Side-chain choices in a minibinder for a ribosomal subunit interface protein

The starting design is a 68-residue minibinder, modelled with its first and third helices and both terminal loops against the ribosomal subunit interface protein of a Parcubacteria group bacterium. Nothing here rests on measurement: every structure and every effect on binding is predicted.

Target sequence: MNINIYTKNISLDEPLKIFIEDKIGSLSKFIKGDAVSANVEIGKPSKHHRSGMIFRAEVNLKIGGQILRAESTDLDLRVAITEVKNELQRQIKKFKEKYADLSRKTKK

Starting binder sequence: QNPPEYNEKSMTDDEALRAFRGFRRIMRTGDYSLLDRIESENVRALAEMALVFFAGDDEDIDLDDDDQ

Predicted starting complex, target first:
Amino acid sequence: MNINIYTKNISLDEPLKIFIEDKIGSLSKFIKGDAVSANVEIGKPSKHHRSGMIFRAEVNLKIGGQILRAESTDLDLRVAITEVKNELQRQIKKFKEKYADLSRKTKK
Amino acid sequence: QNPPEYNEKSMTDDEALRAFRGFRRIMRTGDYSLLDRIESENVRALAEMALVFFAGDDEDIDLDDDDQ
Repeated sequence: MNINIYTKNISLDEPLKIFIEDKIGSLSKFIKGDAVSANVEIGKPSKHHRSGMIFRAEVNLKIGGQILRAESTDLDLRVAITEVKNELQRQIKKFKEKYADLSRKTKK
Repeated sequence: QNPPEYNEKSMTDDEALRAFRGFRRIMRTGDYSLLDRIESENVRALAEMALVFFAGDDEDIDLDDDDQ
């Protein structure tokens, strides 16, 4: 999986990069094709530094002919990234479950 | 350019079924050119996504029910 990381108003240090690659890369367990890339966008609004430190994470998985997208916000950036991964995982599992259901129905 | 965004809530049962049948035939035959024979862009994109997710060694899907 090719993972591209884009930041806004934050810096990307090595521990954060490793965390993102580990979390988003874990989705590779559900994905068999080679043509998969993830665009990870993380950051905070620079204009509102006194209104709280709400981080936003957004991930776009380019998979075959479609994009799977999820985004989340949290006071903790790593929590926001984890929530995005969990939502993408949910979407992947639900798609697979629908096809497993269809396989059973079309047999009958 | 930008592929369509997948939306699980907008996928109709008819689109899902047609995409599943196309995906299943491609997996059984190994003939990926069958994607080009799918007229609907939405159905083709769904079949392509299934090919990425299942890739033949996934035990979650049964591919052997194509008795005519």

The binder's N-terminal loop runs along a target strand, where its P4 and Y6 form backbone hydrogen bonds with target I67. Helix 1 lies against the target helix bearing K98, Y99 and L102. Helix 3 spans the two regions, reaching target I63, L68 and F95 and the loop at K32 and G33. Each trial makes one binder mutation in the best design so far.

1. Binder A19, in helix 1, only grazes target Y99. Does A19I bring a gain, a loss or no change in binding? A predicted loss, so the starting design stays. The variant has no reliable modelled pose, which leaves its contacts unknown. One possibility is that a branched, nonpolar side chain fits poorly beside the tyrosine.

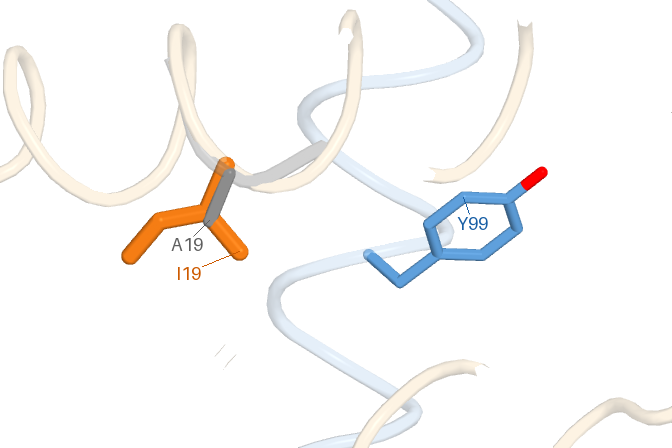
A19I beside target Y99, with the old side chain in gray, the new one in orange and the target residue in blue. The close-ups each come from a single predicted structure, whose polar contacts are dashed; the discussion ignores those that don't recur across predictions.

2. Binder F53, in helix 3, rests against target I31, I63, I92, F95 and K96. What is the net effect of F53I? A net gain in predicted binding, and the mutation is carried forward. Isoleucine keeps target I63, F95 and K96, and a backbone hydrogen bond with K32 replaces one to K96. Binder F20 also shifts onto target F95 and K98. The smaller hydrophobic side chain may let the helix settle better against the target loop.

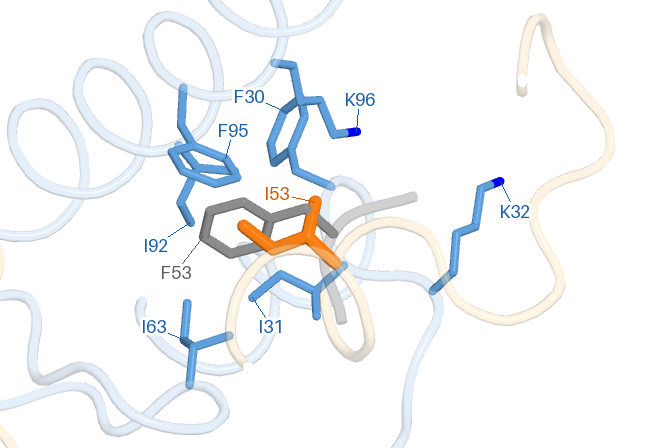
F53I among target F30, I31, K32, I63, I92, F95 and K96.

3. Binder A19 now has no lasting contact with the target. Would the A19S variant bind more weakly than the best design so far, or more strongly? More strongly, by prediction, and serine is kept. It hydrogen-bonds to target Y99 through both side chain and backbone, and binder F20 adds a backbone bond to the same residue. Given the isoleucine result, this site seems to suit a small polar partner for the tyrosine.

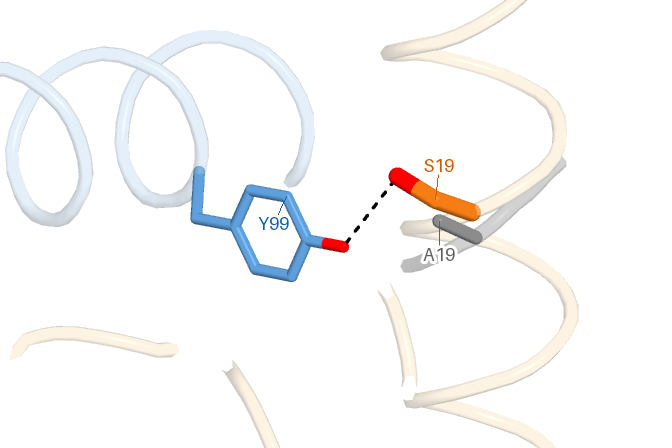
A19S beside target Y99.

4. Binder A45, in helix 3, lies against target G65 and Q66. Is A45S enhancing, neutral or detrimental for affinity? Neutral in the model, so alanine stays. Serine keeps both contacts and hydrogen-bonds to the backbone of target G65, while polar contacts elsewhere come and go. The new bond may only repay the cost of taking a hydroxyl out of water.

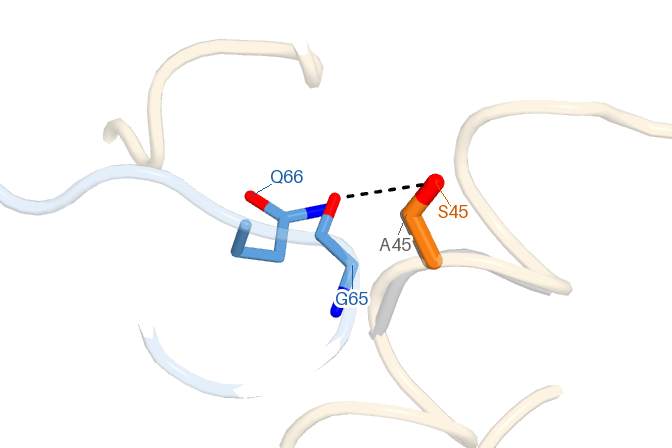
A45S with target G65 and Q66.

5. Binder I61, in the C-terminal loop, touches target Y99 and A100. Should I61R be considered a gain-of-binding variant? No, predicted binding is about the same, and it is set aside. Arginine finds no steady partner, which suggests that the isoleucine's packing contributes little.

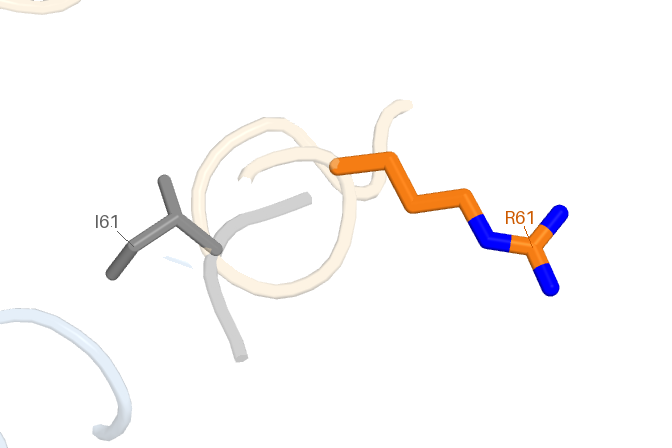
I61R, with the old binder laid onto the new pose and no target residue near enough to draw.

6. Binder M49, in helix 3, nestles among target I63, Q66, L68 and F95. Is M49F a help, a hindrance or neither? Neither, as computed, so methionine remains. The ring holds on to target I63 and F95 but gives up Q66 and L68. Either hydrophobic side chain appears able to cover enough of this nonpolar patch.

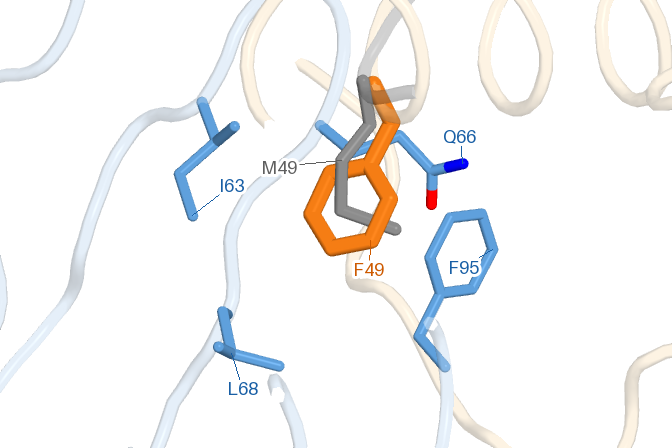
M49F among target I63, Q66, L68 and F95.

7. Binder L46, in helix 3, brushes target Q66, F95 and Y99. Gain, loss or no change from L46Y? No predicted change, and leucine stays. Tyrosine sits more fully against target Q66 and F95, but the binder's N-terminal loop loses contacts with target I67 and R69. The gains and losses may cancel.

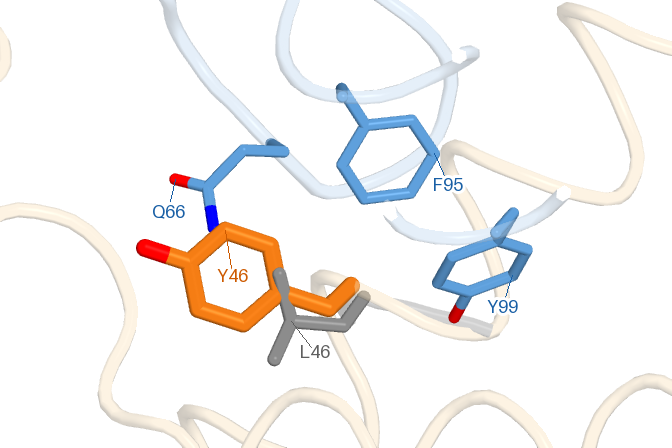
L46Y with target Q66, F95 and Y99.

8. Binder V52, in helix 3, contacts target G33, A35 and I63 and shares a backbone hydrogen bond with G33. What is the net effect of V52F? A net loss in predicted binding, so valine is retained. Phenylalanine lies against target A35 and G64, without the G33 bond or the I63 contact. The ring is probably too bulky to let the two backbones meet as before.

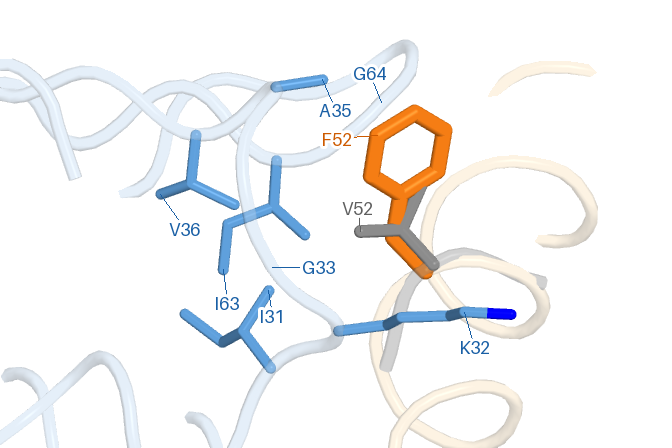
V52F near target K32, G33, A35, I63 and G64.

9. Binder D13, in helix 1, forms a salt bridge with target K98. Would D13F make binding weaker or stronger? Far weaker, the prediction says, and aspartate stays. The variant cannot be placed on the target with confidence. Phenylalanine cannot pair with the lysine's charge, a plausible cause, although its bulk could also be responsible.

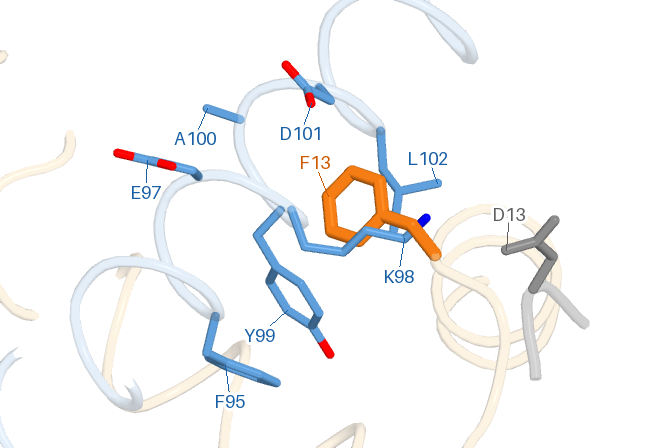
D13F laid onto the earlier design's pose, near target residues including F95, K98, Y99 and L102.

10. Binder A45 still rests on target G65 and Q66. How would you classify A45G: enhancing, neutral or detrimental? Enhancing for computed affinity, and glycine is carried forward. It hardly touches those residues itself, but binder P3 now reaches both, and binder N42 gains a backbone hydrogen bond to target Q66. Removing the side chain may allow a closer fit than either alanine or serine does, outweighing glycine's usual cost in a helix.

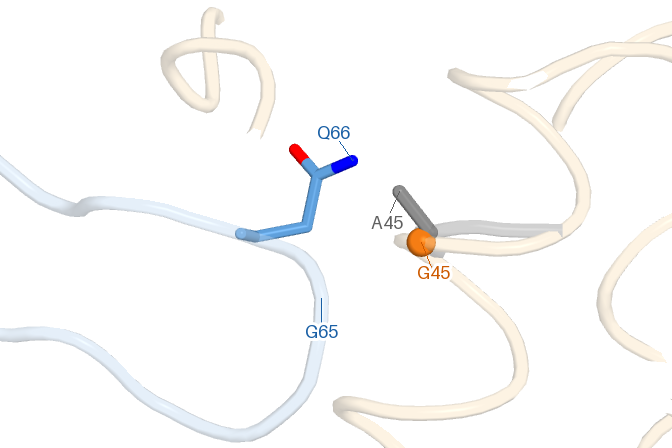
A45G with target G65 and Q66.

11. Binder D64, in the C-terminal loop, has no regular partner on the target. Does D64A count as a gain-of-binding variant? No, it is predicted to be neutral and is not kept. Alanine just skims target S103, so the position probably lies too far out for its charge to matter much.

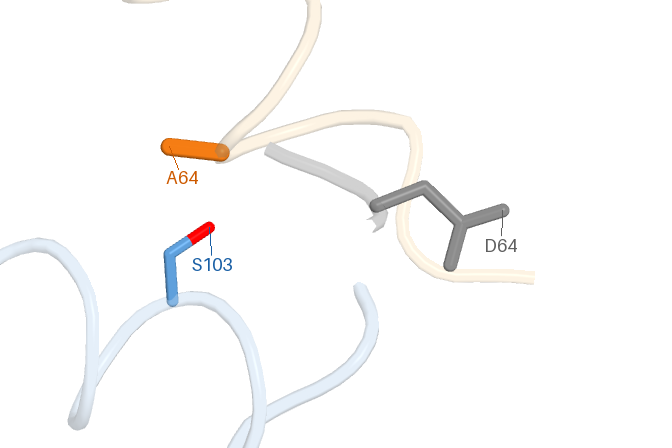
D64A near target S103, with the old binder laid onto the new pose.

12. Binder E48, in helix 3, lies over target G64 and G65. What is your verdict on E48N: help, hindrance or neither? Neither, really, in the model, and glutamate stays. The shorter asparagine keeps only target G64, and binder I53 slips off target I63. These glycines offer no charged partner, which may explain why the acid is dispensable.

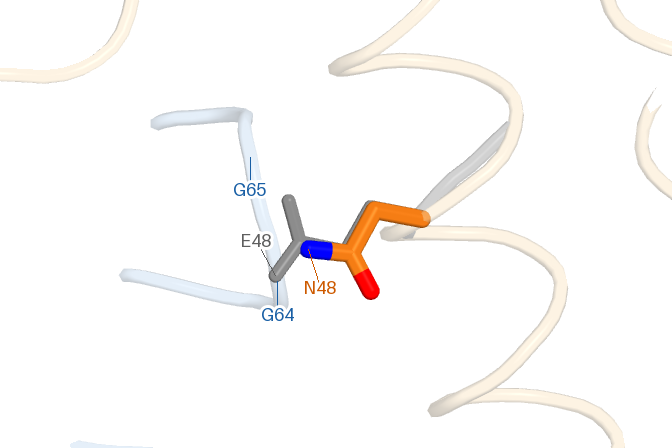
E48N with target G64 and G65.

13. Binder V52 still has its backbone bond to target G33 and its packing against G33, A35 and I63. Does V52W give a gain, a loss or no change? A computed loss, so valine remains. Tryptophan touches target K32, A35 and I63, and its backbone bonds to K32 instead of G33, while binder I53 loses its own bond to K32. As with phenylalanine, a large ring seems to disturb the backbone pairing with this loop.

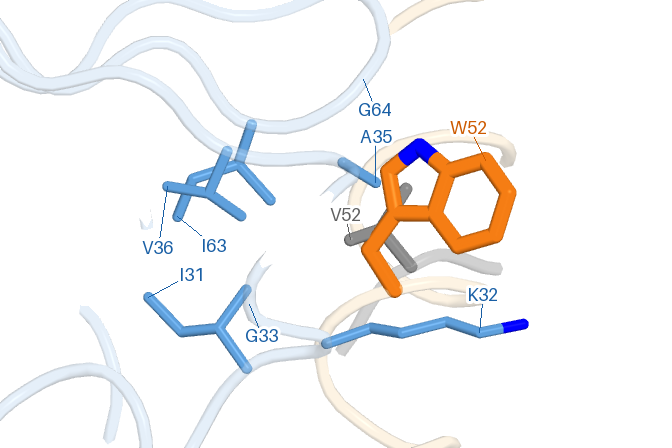
V52W near target K32, G33, A35, I63 and G64.

14. Binder E5, in the N-terminal loop, leans on target R69. What is the net effect of E5I? None to speak of in predicted binding, and it is not adopted. Isoleucine leans on the same arginine, though binder Y6 loses a backbone bond to target Q66. The glutamate makes no salt bridge in the best design so far, so simple packing may be all there is to replace.

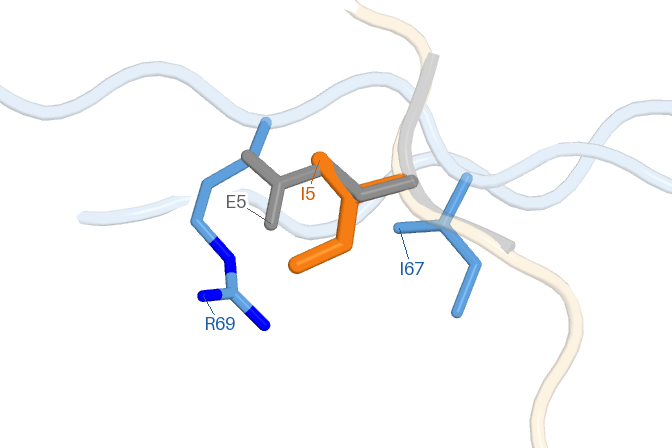
E5I with target I67 and R69.

15. Binder F54, at the end of helix 3, sits against target K96 and Y99. Would the F54L variant bind more weakly or more strongly? Probably neither: the two are predicted to be roughly equal, and phenylalanine stays. Leucine keeps both contacts, and binder I53 reaches target I92. Hydrophobic surface appears sufficient here, with no need for an aromatic ring.

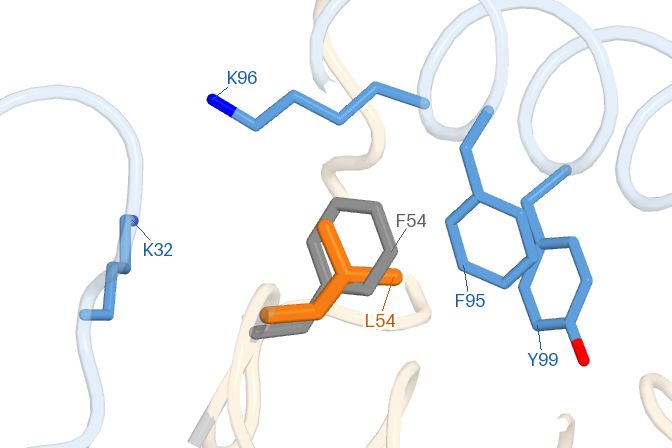
F54L with target K32, F95, K96 and Y99.

16. Binder A55, in the loop just after helix 3, lightly touches target K32 and G33. Is A55L enhancing, neutral or detrimental? Neutral for modelled affinity, so alanine is kept. Leucine makes fuller contact with target G33, while binder Y6 loses its backbone bond to target Q66. Extra packing at this edge may bury too little surface to count.

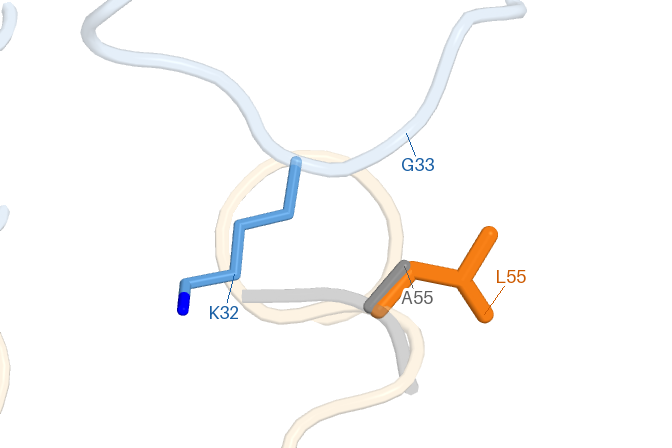
A55L beside target K32 and G33.

17. Binder A55 thus remains in glancing contact with target K32 and G33. Should A55W be considered a gain-of-binding variant? No, expected binding is about the same, and alanine again stays. Tryptophan covers both residues, and binder F20 picks up target T106. As with leucine, there seems to be room for bulk but no pocket to reward it.

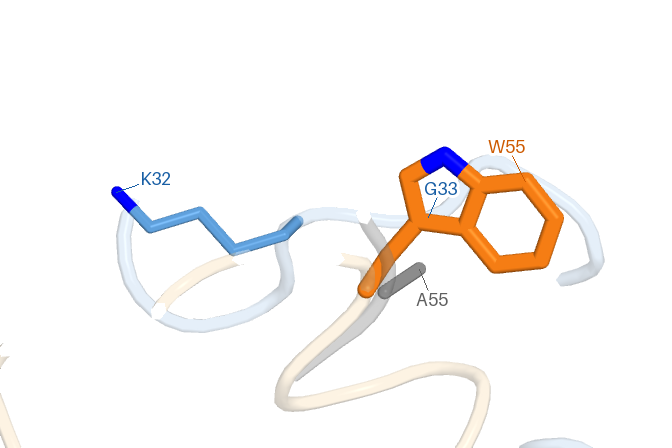
A55W beside target K32 and G33.

18. Binder L17, in helix 1, just reaches target L102 and T106. Would you call L17W a help, a hindrance or neither? Neither, by prediction, and leucine remains. Tryptophan rests on target T106, but this is the rim of the site, where much of the ring probably stays in water.

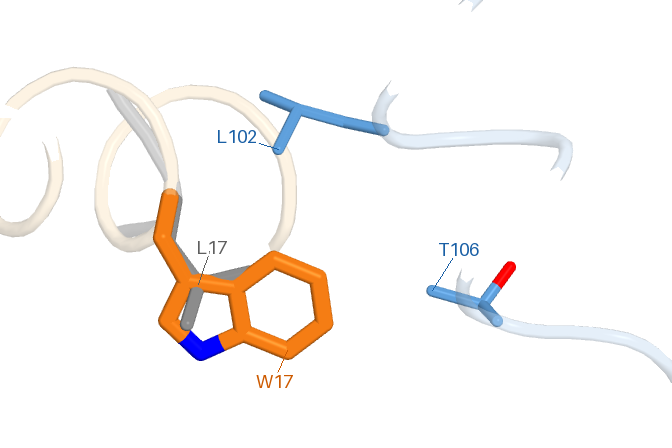
L17W with target L102 and T106.

19. Binder D62, in the C-terminal loop, makes a backbone hydrogen bond to target S103. Gain, loss or no change from D62A? No computed change, so aspartate stays. Alanine has no persistent target contact. Together with the results at binder positions 61 and 64, this suggests that the tail contributes little.

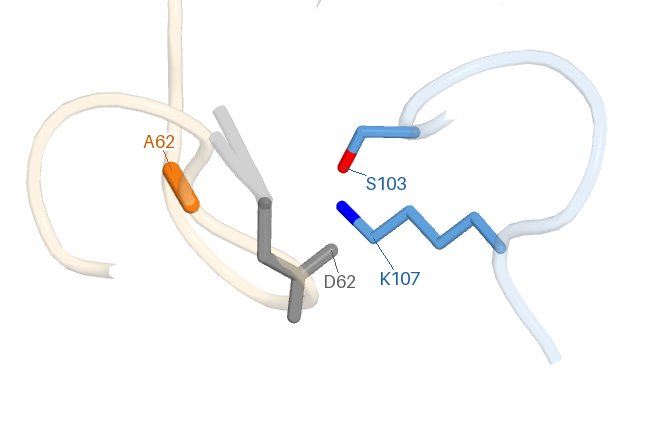
D62A with target S103 and K107.

The best design overall combines A19S, A45G and F53I. It ranks far above the starting design in predicted binding, and its interface is modelled with confidence.

Final binder sequence: QNPPEYNEKSMTDDEALRSFRGFRRIMRTGDYSLLDRIESENVRGLAEMALVIFAGDDEDIDLDDDDQ

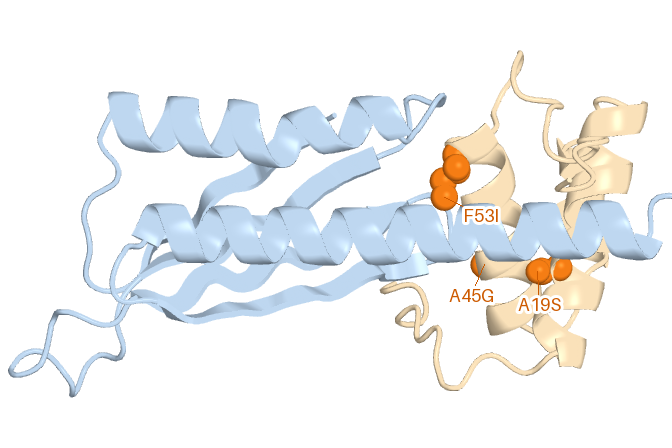
The whole final complex, with the target in pale blue, the binder in pale orange and the side chains that differ from the start as orange spheres.

The predictions favor a close fit along binder helix 3, built from compact side chains. Glycine at position 45 does better than alanine or serine opposite target G65 and Q66. Valine at 52 and isoleucine at 53 cover target I63 while their backbones bond to the target's G33 and K32. Binder positions 49 and 54 supply hydrophobic contact with more latitude, accepting methionine or phenylalanine at 49 and phenylalanine or leucine at 54.

On helix 1, the predictions favor serine at 19 to hydrogen-bond with target Y99, and aspartate at 13 to pair with target K98. Binder F20 and F23 also flank target Y99, and binder P4 and Y6 pair with the target strand at I67, though no trial varies these four.

The choices to avoid are large aromatic rings at binder positions 52 and 53, isoleucine at 19 and, above all, phenylalanine in place of the acid at 13. Added bulk at 17, 46 or 55 brings no predicted benefit, nor do the changes of charge tried at 5, 48, 61, 62 and 64.